User: The target is PTS sugar transporter subunit IIA from a Hydrogenedentes bacterium: MPVFGKEIPESQICIIRKKTTKYDVLNTLIDTMKQNPAITNHEAFKKAVFDREEITSTGIGSGIAIPHVRMDEVKEISIAIAIVPEGVDFDSIDNQPVHLVVLFATPKNKDKEYLQLVAKVMQSLRNEDLYQRLIKCQSPHQVALCLNT

The starting design is a 74-residue minibinder: DEFEILVYAPWALPPDEAARILRRAADSADPSIARALRRLARKLENGEMKKSDYAVLAQELERFREYRRRRRRQ

Co-folded model of the target and the binder:
């Protein structure tokens, strides 16, 4: 059973090793979803992610950020993951760097399912051993093995 | 169950929708938790939330989670 309760394609996982910015992390994450058939308008999706993040930071503390959108151009719930071993300033509520960014793309009519998924992801990440294993992964493949088994 | 959902609603949903969910949580909470959640819901709706308010909100939602857990055992 997938750790997050949903399988995440390896192609939608990235590791960003060099010093980076919030914009670059979000842009890289959005780009991993370019070939996702559930996202029917990539430019609208990209704009919506940045627009949402501008309202309030999704850096919720403890090294985790959860950027997200809900929009009709997303046909099924999809997740992308970025790991930033060196950390990135995400303007988090605890003023600490973010090392794990989980992007949620959600259809407008799936709010309950989306929130259940967010809760499952965050509950899993309370496990410090899992969190540390993920941020130490050397490849998207290793991340996928951690999460999809 | 849906209690777990409410913990993340302020970050995961637009302010108006998050505020409505916070008020729903307040309706089933101890009075002091309820007052705090309603105050924060009003701030959310009015665009008055600061970063420190989000930290307080996280704290109050943990109080709510613990309150709900205790009632389920009774």
């Amino acid at each position: 059973m997938p750790v997050f309760g949903k399988e995440i394609p390896e192609s939608q996982i990235c590791i960003i090793r060099k010093k980076t910015t919030k914009y670059d992390v979000l842009n890289t994450l959005i780009d991993t979803m370019k070939q996702n058939p559930a996202i029917t308008n990539h430019e609208a999706f990209k704009k919506a992610v940045f627009d949402r993040e501008e309202i309030t930071s999704t850096g919720i503390g403890s090294g985790i950020a959860i950027p997200h959108v809900r929009m009709d151009e997303v046909k099924e719930i999809s997740i992308a993951i970025a790991i930033v071993p060196e950390g990135v300033d995400f303007d988090s509520i605890d003023n600490q760097p973010v090392h794990l960014v989980v992007l949620f793309a959600t259809p407008k009519n799936k709010d309950k399912e989306y929130l259940q998924l967010v809760a499952k992801v965050m509950q899993s990440l309370r496990n410090e051993d899992l969190y540390q294993r993920l941020i130490k992964c050397q490849s998207p493949h290793q991340v996928a093995l951690c999460l999809n088994t | 169950d849906e209690f777990e959902i409410l913990v993340y609603a302020p970050w995961a949903l637009p302010p108006d929708e998050a505020a409505r969910i916070l008020r729903r949580a307040a309706d089933s909470a101890d009075p002091s938790i309820a007052r705090a959640l309603r105050r924060l819901a009003r701030k959310l709706e009015n665009g008055e939330m600061k970063k420190s308010d989000y930290a307080v909100l996280a704290q109050e939602l943990e109080r709510f989670r613990e309150y709900r857990r205790r009632r389920r055992r009774q």

Where do they meet?

Expert: The binder's first helix lays I5, Y8 and A12 against the target's helical surface from Y114 to M122, while the backbone of binder W11 hydrogen-bonds to target R52 and H68. From the binder's fourth helix, K51 reaches a target loop carrying D91, S92, I93 and N95. All structures and outcomes here are model predictions, untested by experiment.

User: Take that as the template, meaning the best design so far. What does the mutation W11→F do?

Expert: It is predicted to be tolerated, and the template stays. Phenylalanine keeps the hydrogen bonds to target R52 and H68, which come from the backbone and need no indole ring. It still rests on target I60 and also reaches I93.

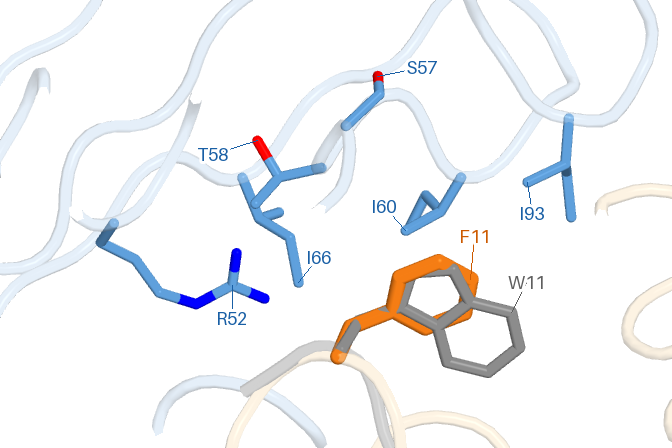
W11→F, with the old side chain gray, the new one orange and target residues, including R52, I60 and I93, blue. Here and below, any dashes link polar atoms that lie close in one sampled model; only those that persist from model to model count as bonds in the text.

User: What about I5→V?

Expert: Predicted binding is about the same. Isoleucine touches target L115 and Q116, whereas valine, a carbon smaller, keeps only L115. That suggests the Q116 contact contributes little.

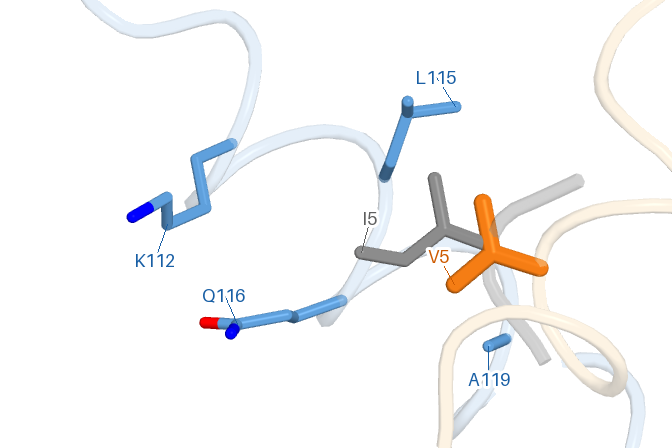
I5→V beside target L115, Q116 and A119.

User: How does a candidate with K51→R fare?

Expert: Predicted affinity falls. Lysine forms a salt bridge with target D91, hydrogen-bonds to N95 and the S92 backbone, and leans on I93. Arginine's broader charged tip may fit this loop poorly, but its placement is too uncertain to tell.

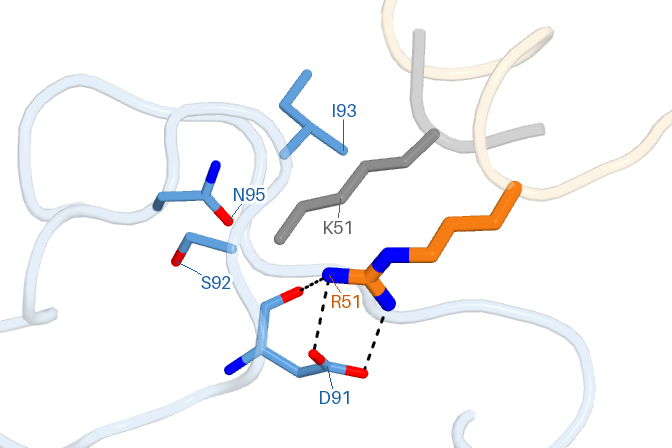
K51→R at the target loop of D91, S92, I93 and N95.

User: And K51→L?

Expert: This mutation is predicted to be damaging. There is no reliable pose to inspect, but a leucine side chain cannot supply lysine's salt bridge or hydrogen bonds. Together with arginine, it suggests that both charge and shape matter here.

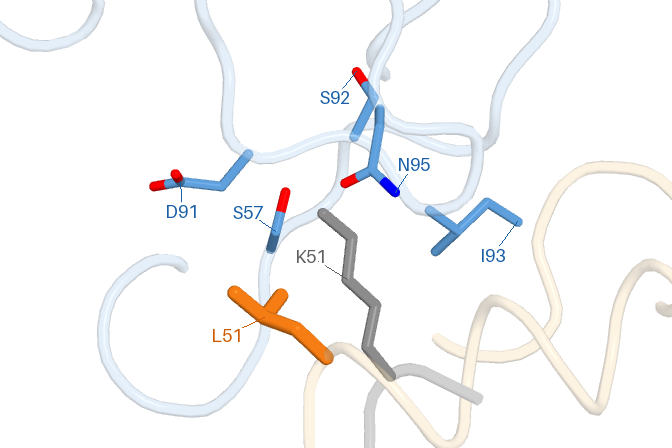
K51→L near target D91, S92, I93 and N95.

User: What happens with I5→A?

Expert: Predicted affinity holds steady. Alanine keeps the contact with target L115 and gives up Q116, while binder Y8 trades target V118 for Q123 and R126. A large side chain seems unnecessary at position 5.

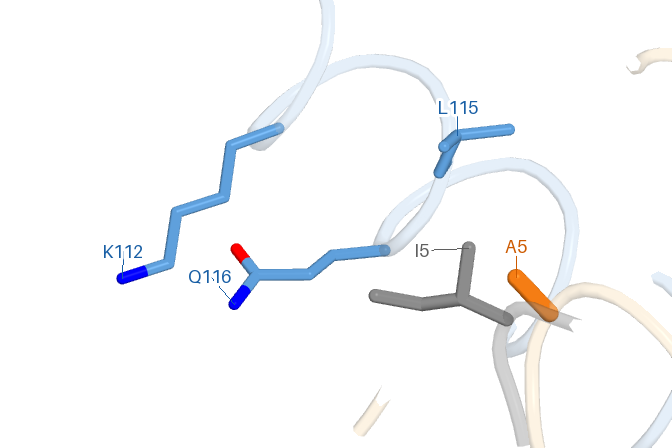
I5→A beside target K112, L115 and Q116.

User: Does P14→E change anything?

Expert: Predicted binding is essentially unchanged. This proline, in the loop after the binder's first helix, only grazes target R70. Glutamate does the same, forming no salt bridge despite its complementary charge.

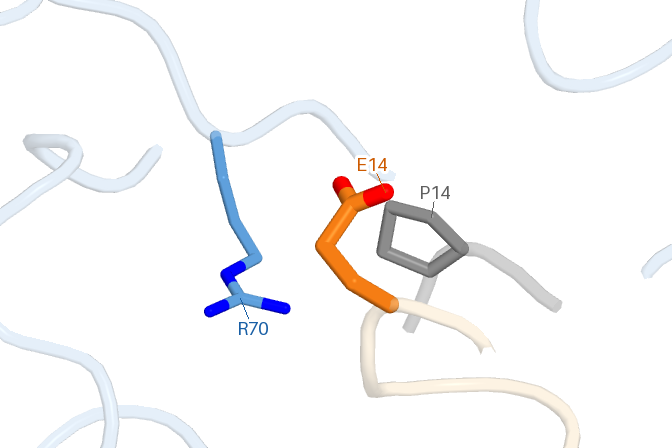
P14→E near target R70.

User: And P14→V?

Expert: Valine is predicted to be tolerated, with no gain. Like proline, it hardly reaches target R70. Binder P15 picks up target I55 and binder W11 picks up target I93, apparently to little effect.

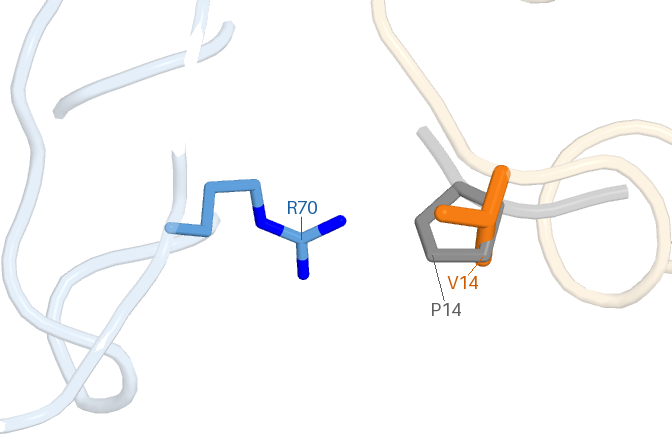
P14→V near target R70.

User: What does L13→E do next door?

Expert: Predicted affinity stays level. Leucine lies against target R70 and L115. Glutamate instead forms a salt bridge with R70, but sits near the negative target D111. Binder E17 loses that same attraction and repulsion, so one acid may simply stand in for the other.

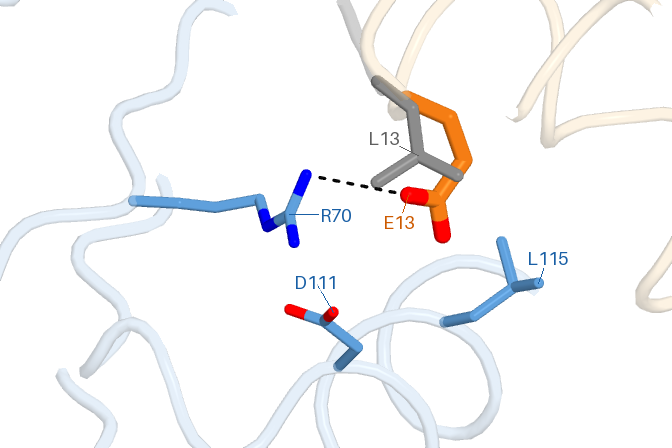
L13→E among target R70, D111 and L115.

User: How about A12→V?

Expert: Predicted binding is stronger, and this candidate becomes the template. Alanine touches target Y114 and makes backbone hydrogen bonds to H68 and Y114. Valine loses those bonds but spans target Y114 and V118, while binder A9 gains target L115. Filling this hydrophobic spot plausibly outweighs the lost polar contacts, which include binder E17's salt bridge to target R70.

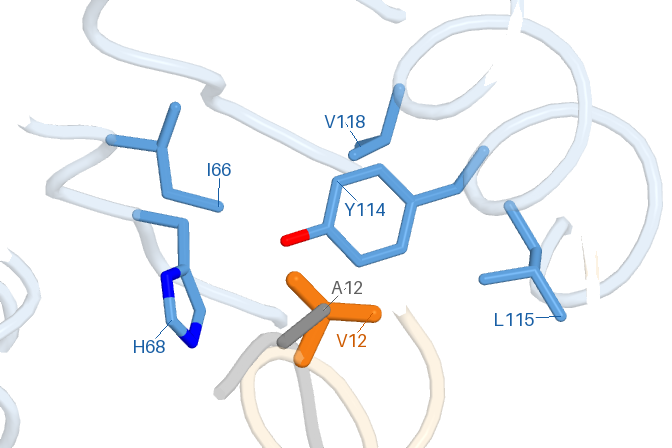
A12→V among target H68, Y114 and V118.

User: On that template, what does D1→Q do?

Expert: It is predicted to be tolerated, and is not carried forward. Aspartate has no steady partner, and glutamine only brushes target Q116, A119 and Q123. Binder E4 gains a salt bridge to target R126, perhaps offset by lost packing at binder I5 and Y8.

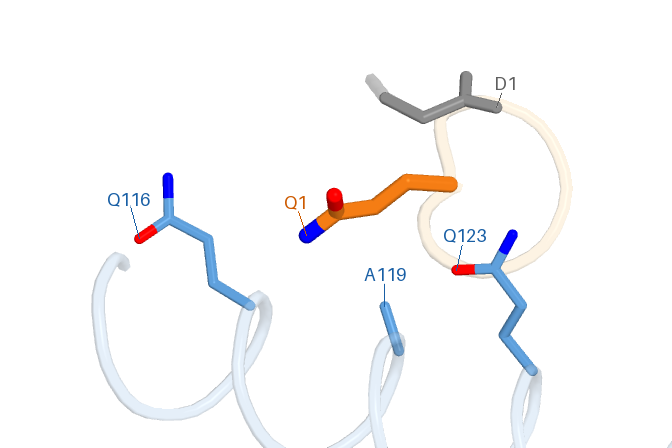
D1→Q near target Q116, A119 and Q123.

User: What about R65→Y in the fourth helix?

Expert: Predicted binding is weaker. Arginine lies against target R126 despite their like charges, whereas tyrosine finds no stable contact, and binder A9 loses target L115. The lost packing may cost more than removing the repulsion saves.

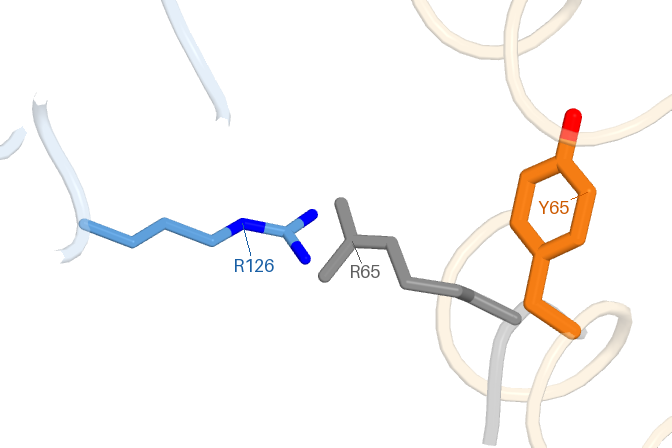
R65→Y near target R126.

User: And E62→D?

Expert: There is no clear change in predicted affinity. Glutamate forms a salt bridge with target R126 that the shorter aspartate lacks, so this pairing appears dispensable.

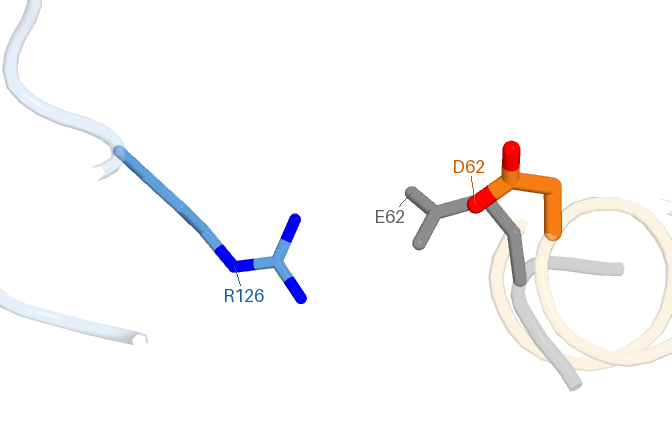
E62→D near target R126.

User: How does a candidate with both L6→E and A58→K fare?

Expert: The pair is predicted to be advantageous, and both enter the template. Position 6 has no steady target contact before or after, and position 58 loses alanine's faint touch on target I93. Binder E4 gains target A119 and Q123, and takes over the salt bridge to R126 from binder E62. These shifts do not clearly explain the gain, and neither mutation can be credited alone.

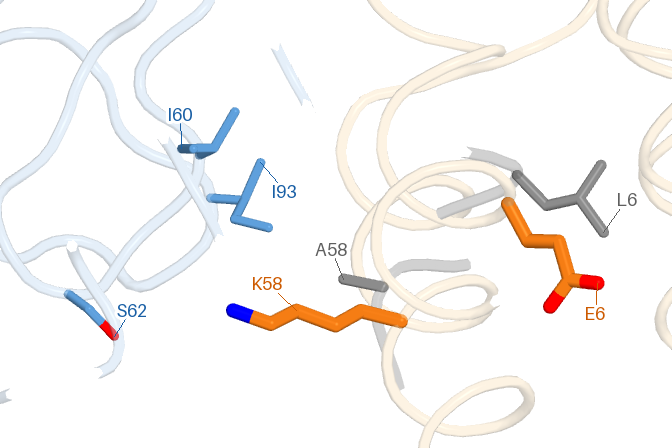
L6→E and A58→K, with target I60, S62 and I93.

User: What does V12→P do?

Expert: Predicted affinity falls sharply. Valine rests on target Y114 in this template. Proline touches both H68 and Y114, but the binder sits in a different pose. Proline restricts the backbone and lacks an amide hydrogen, so it may distort the end of the first helix.

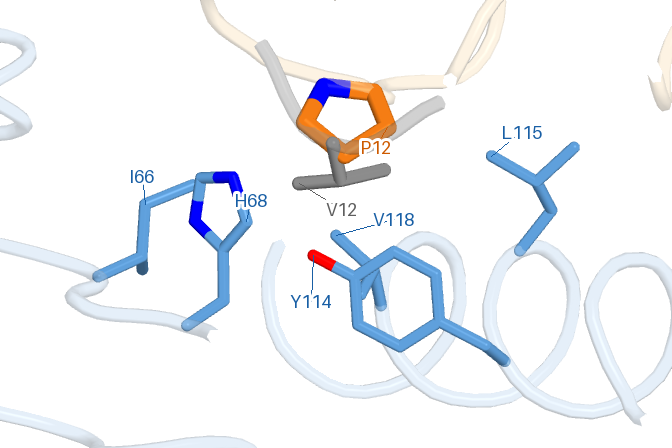
V12→P among target H68, Y114 and V118.

User: And A55→G?

Expert: Predicted binding is much the same, so alanine stays. Its methyl group only skims target I93, and glycine makes no lasting contact, so there seems little to lose.

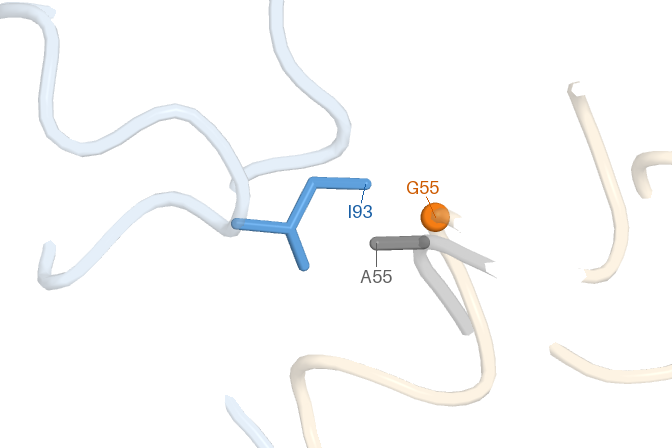
A55→G near target I93.

User: What happens with V12→S?

Expert: It is predicted to be severely damaging. Serine keeps contact with target Y114 and adds a hydrogen bond to it, while binder E4 and I5 lose packing around target A119. A small polar group seems a poor substitute for valine's hydrophobic bulk, even with that bond.

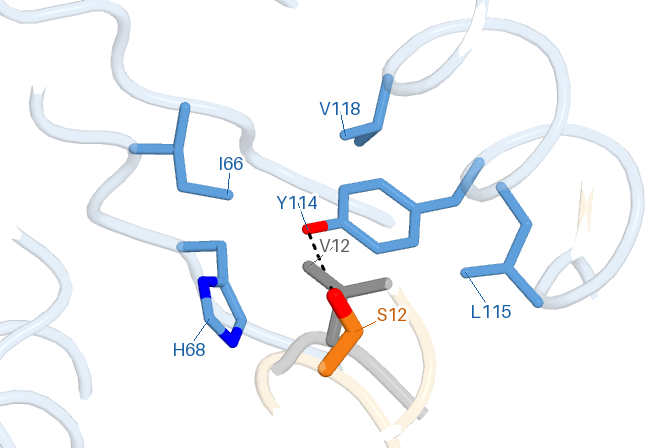
V12→S among target H68, Y114 and V118.

User: How about I5→S?

Expert: Predicted affinity rises, making this the template. Isoleucine presses on target L115 and A119, which serine scarcely reaches. Binder E4 loses contacts, but binder E6, Y8 and L13 gain target L115, A119 and Y114, respectively. The helix may settle better, though size alone is a doubtful explanation, since alanine and valine are neutral on the starting template.

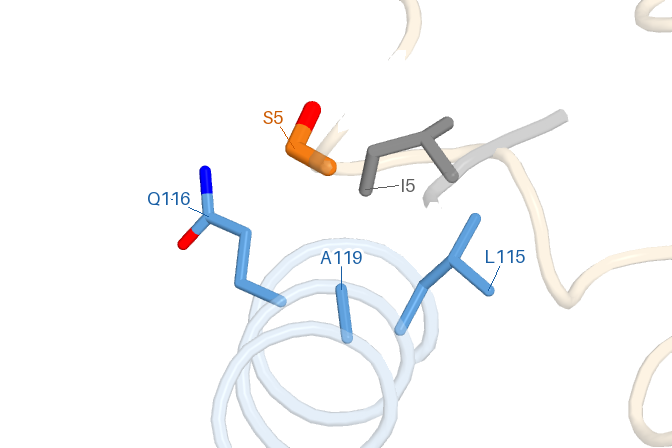
I5→S beside target L115, Q116 and A119.

User: And S5→E from there?

Expert: This candidate has weaker predicted binding. Glutamate rests against target L115, where serine makes only glancing contact. An unpaired charge beside that hydrophobic side chain may be the cost.

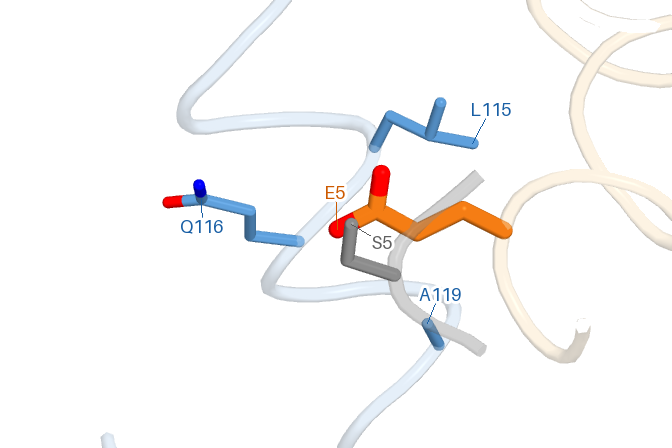
S5→E beside target L115, Q116 and A119.

User: What does the reversion V12→A do?

Expert: Predicted binding is far weaker. Valine now contacts target H68, Y114 and V118, and alanine keeps only Y114. Contact with target L115 also passes from binder E6 to S5. This supports the inference that position 12 needs enough nonpolar bulk to fill its site.

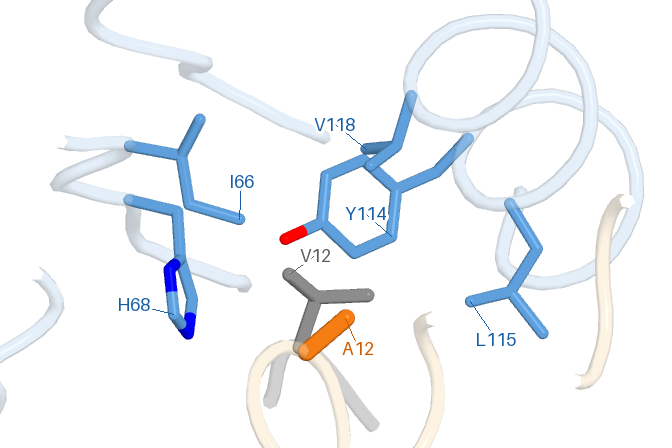
V12→A among target H68, Y114 and V118.

User: Which candidate is best overall?

Expert: The template carrying I5→S, L6→E, A12→V and A58→K, which has a confidently modelled interface and far stronger predicted binding than the start: DEFESEVYAPWVLPPDEAARILRRAADSADPSIARALRRLARKLENGEMKKSDYAVLKQELERFREYRRRRRRQ

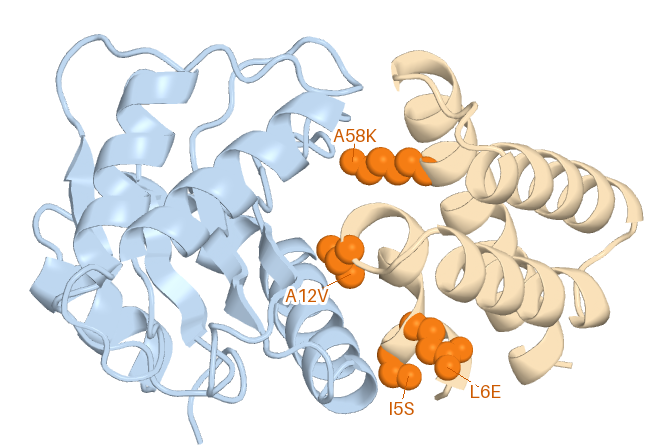
The final complex, with the target pale blue, the binder pale orange and the side chains that differ from the start as orange spheres.

User: What does this target want from a binder?

Expert: The predictions favor a compact, branched hydrophobic side chain at binder position 12, where valine meets target H68, Y114 and V118. They also favor lysine at 51, pairing with target D91 and hydrogen-bonding within that loop. Binder Y8 covers target I60, V118, A119 and M122, though no mutation tests it. Position 11 bonds through its backbone to target R52 and H68, and accepts either tryptophan or phenylalanine.

Around that core, the predictions favor a small polar serine at binder position 5, E6 and K58 as a pair, and arginine over tyrosine at 65. Positions 1, 13, 14, 55 and 62 tolerate the mutations tried. They argue against alanine, serine or proline at 12, arginine or leucine at 51, and glutamate at 5.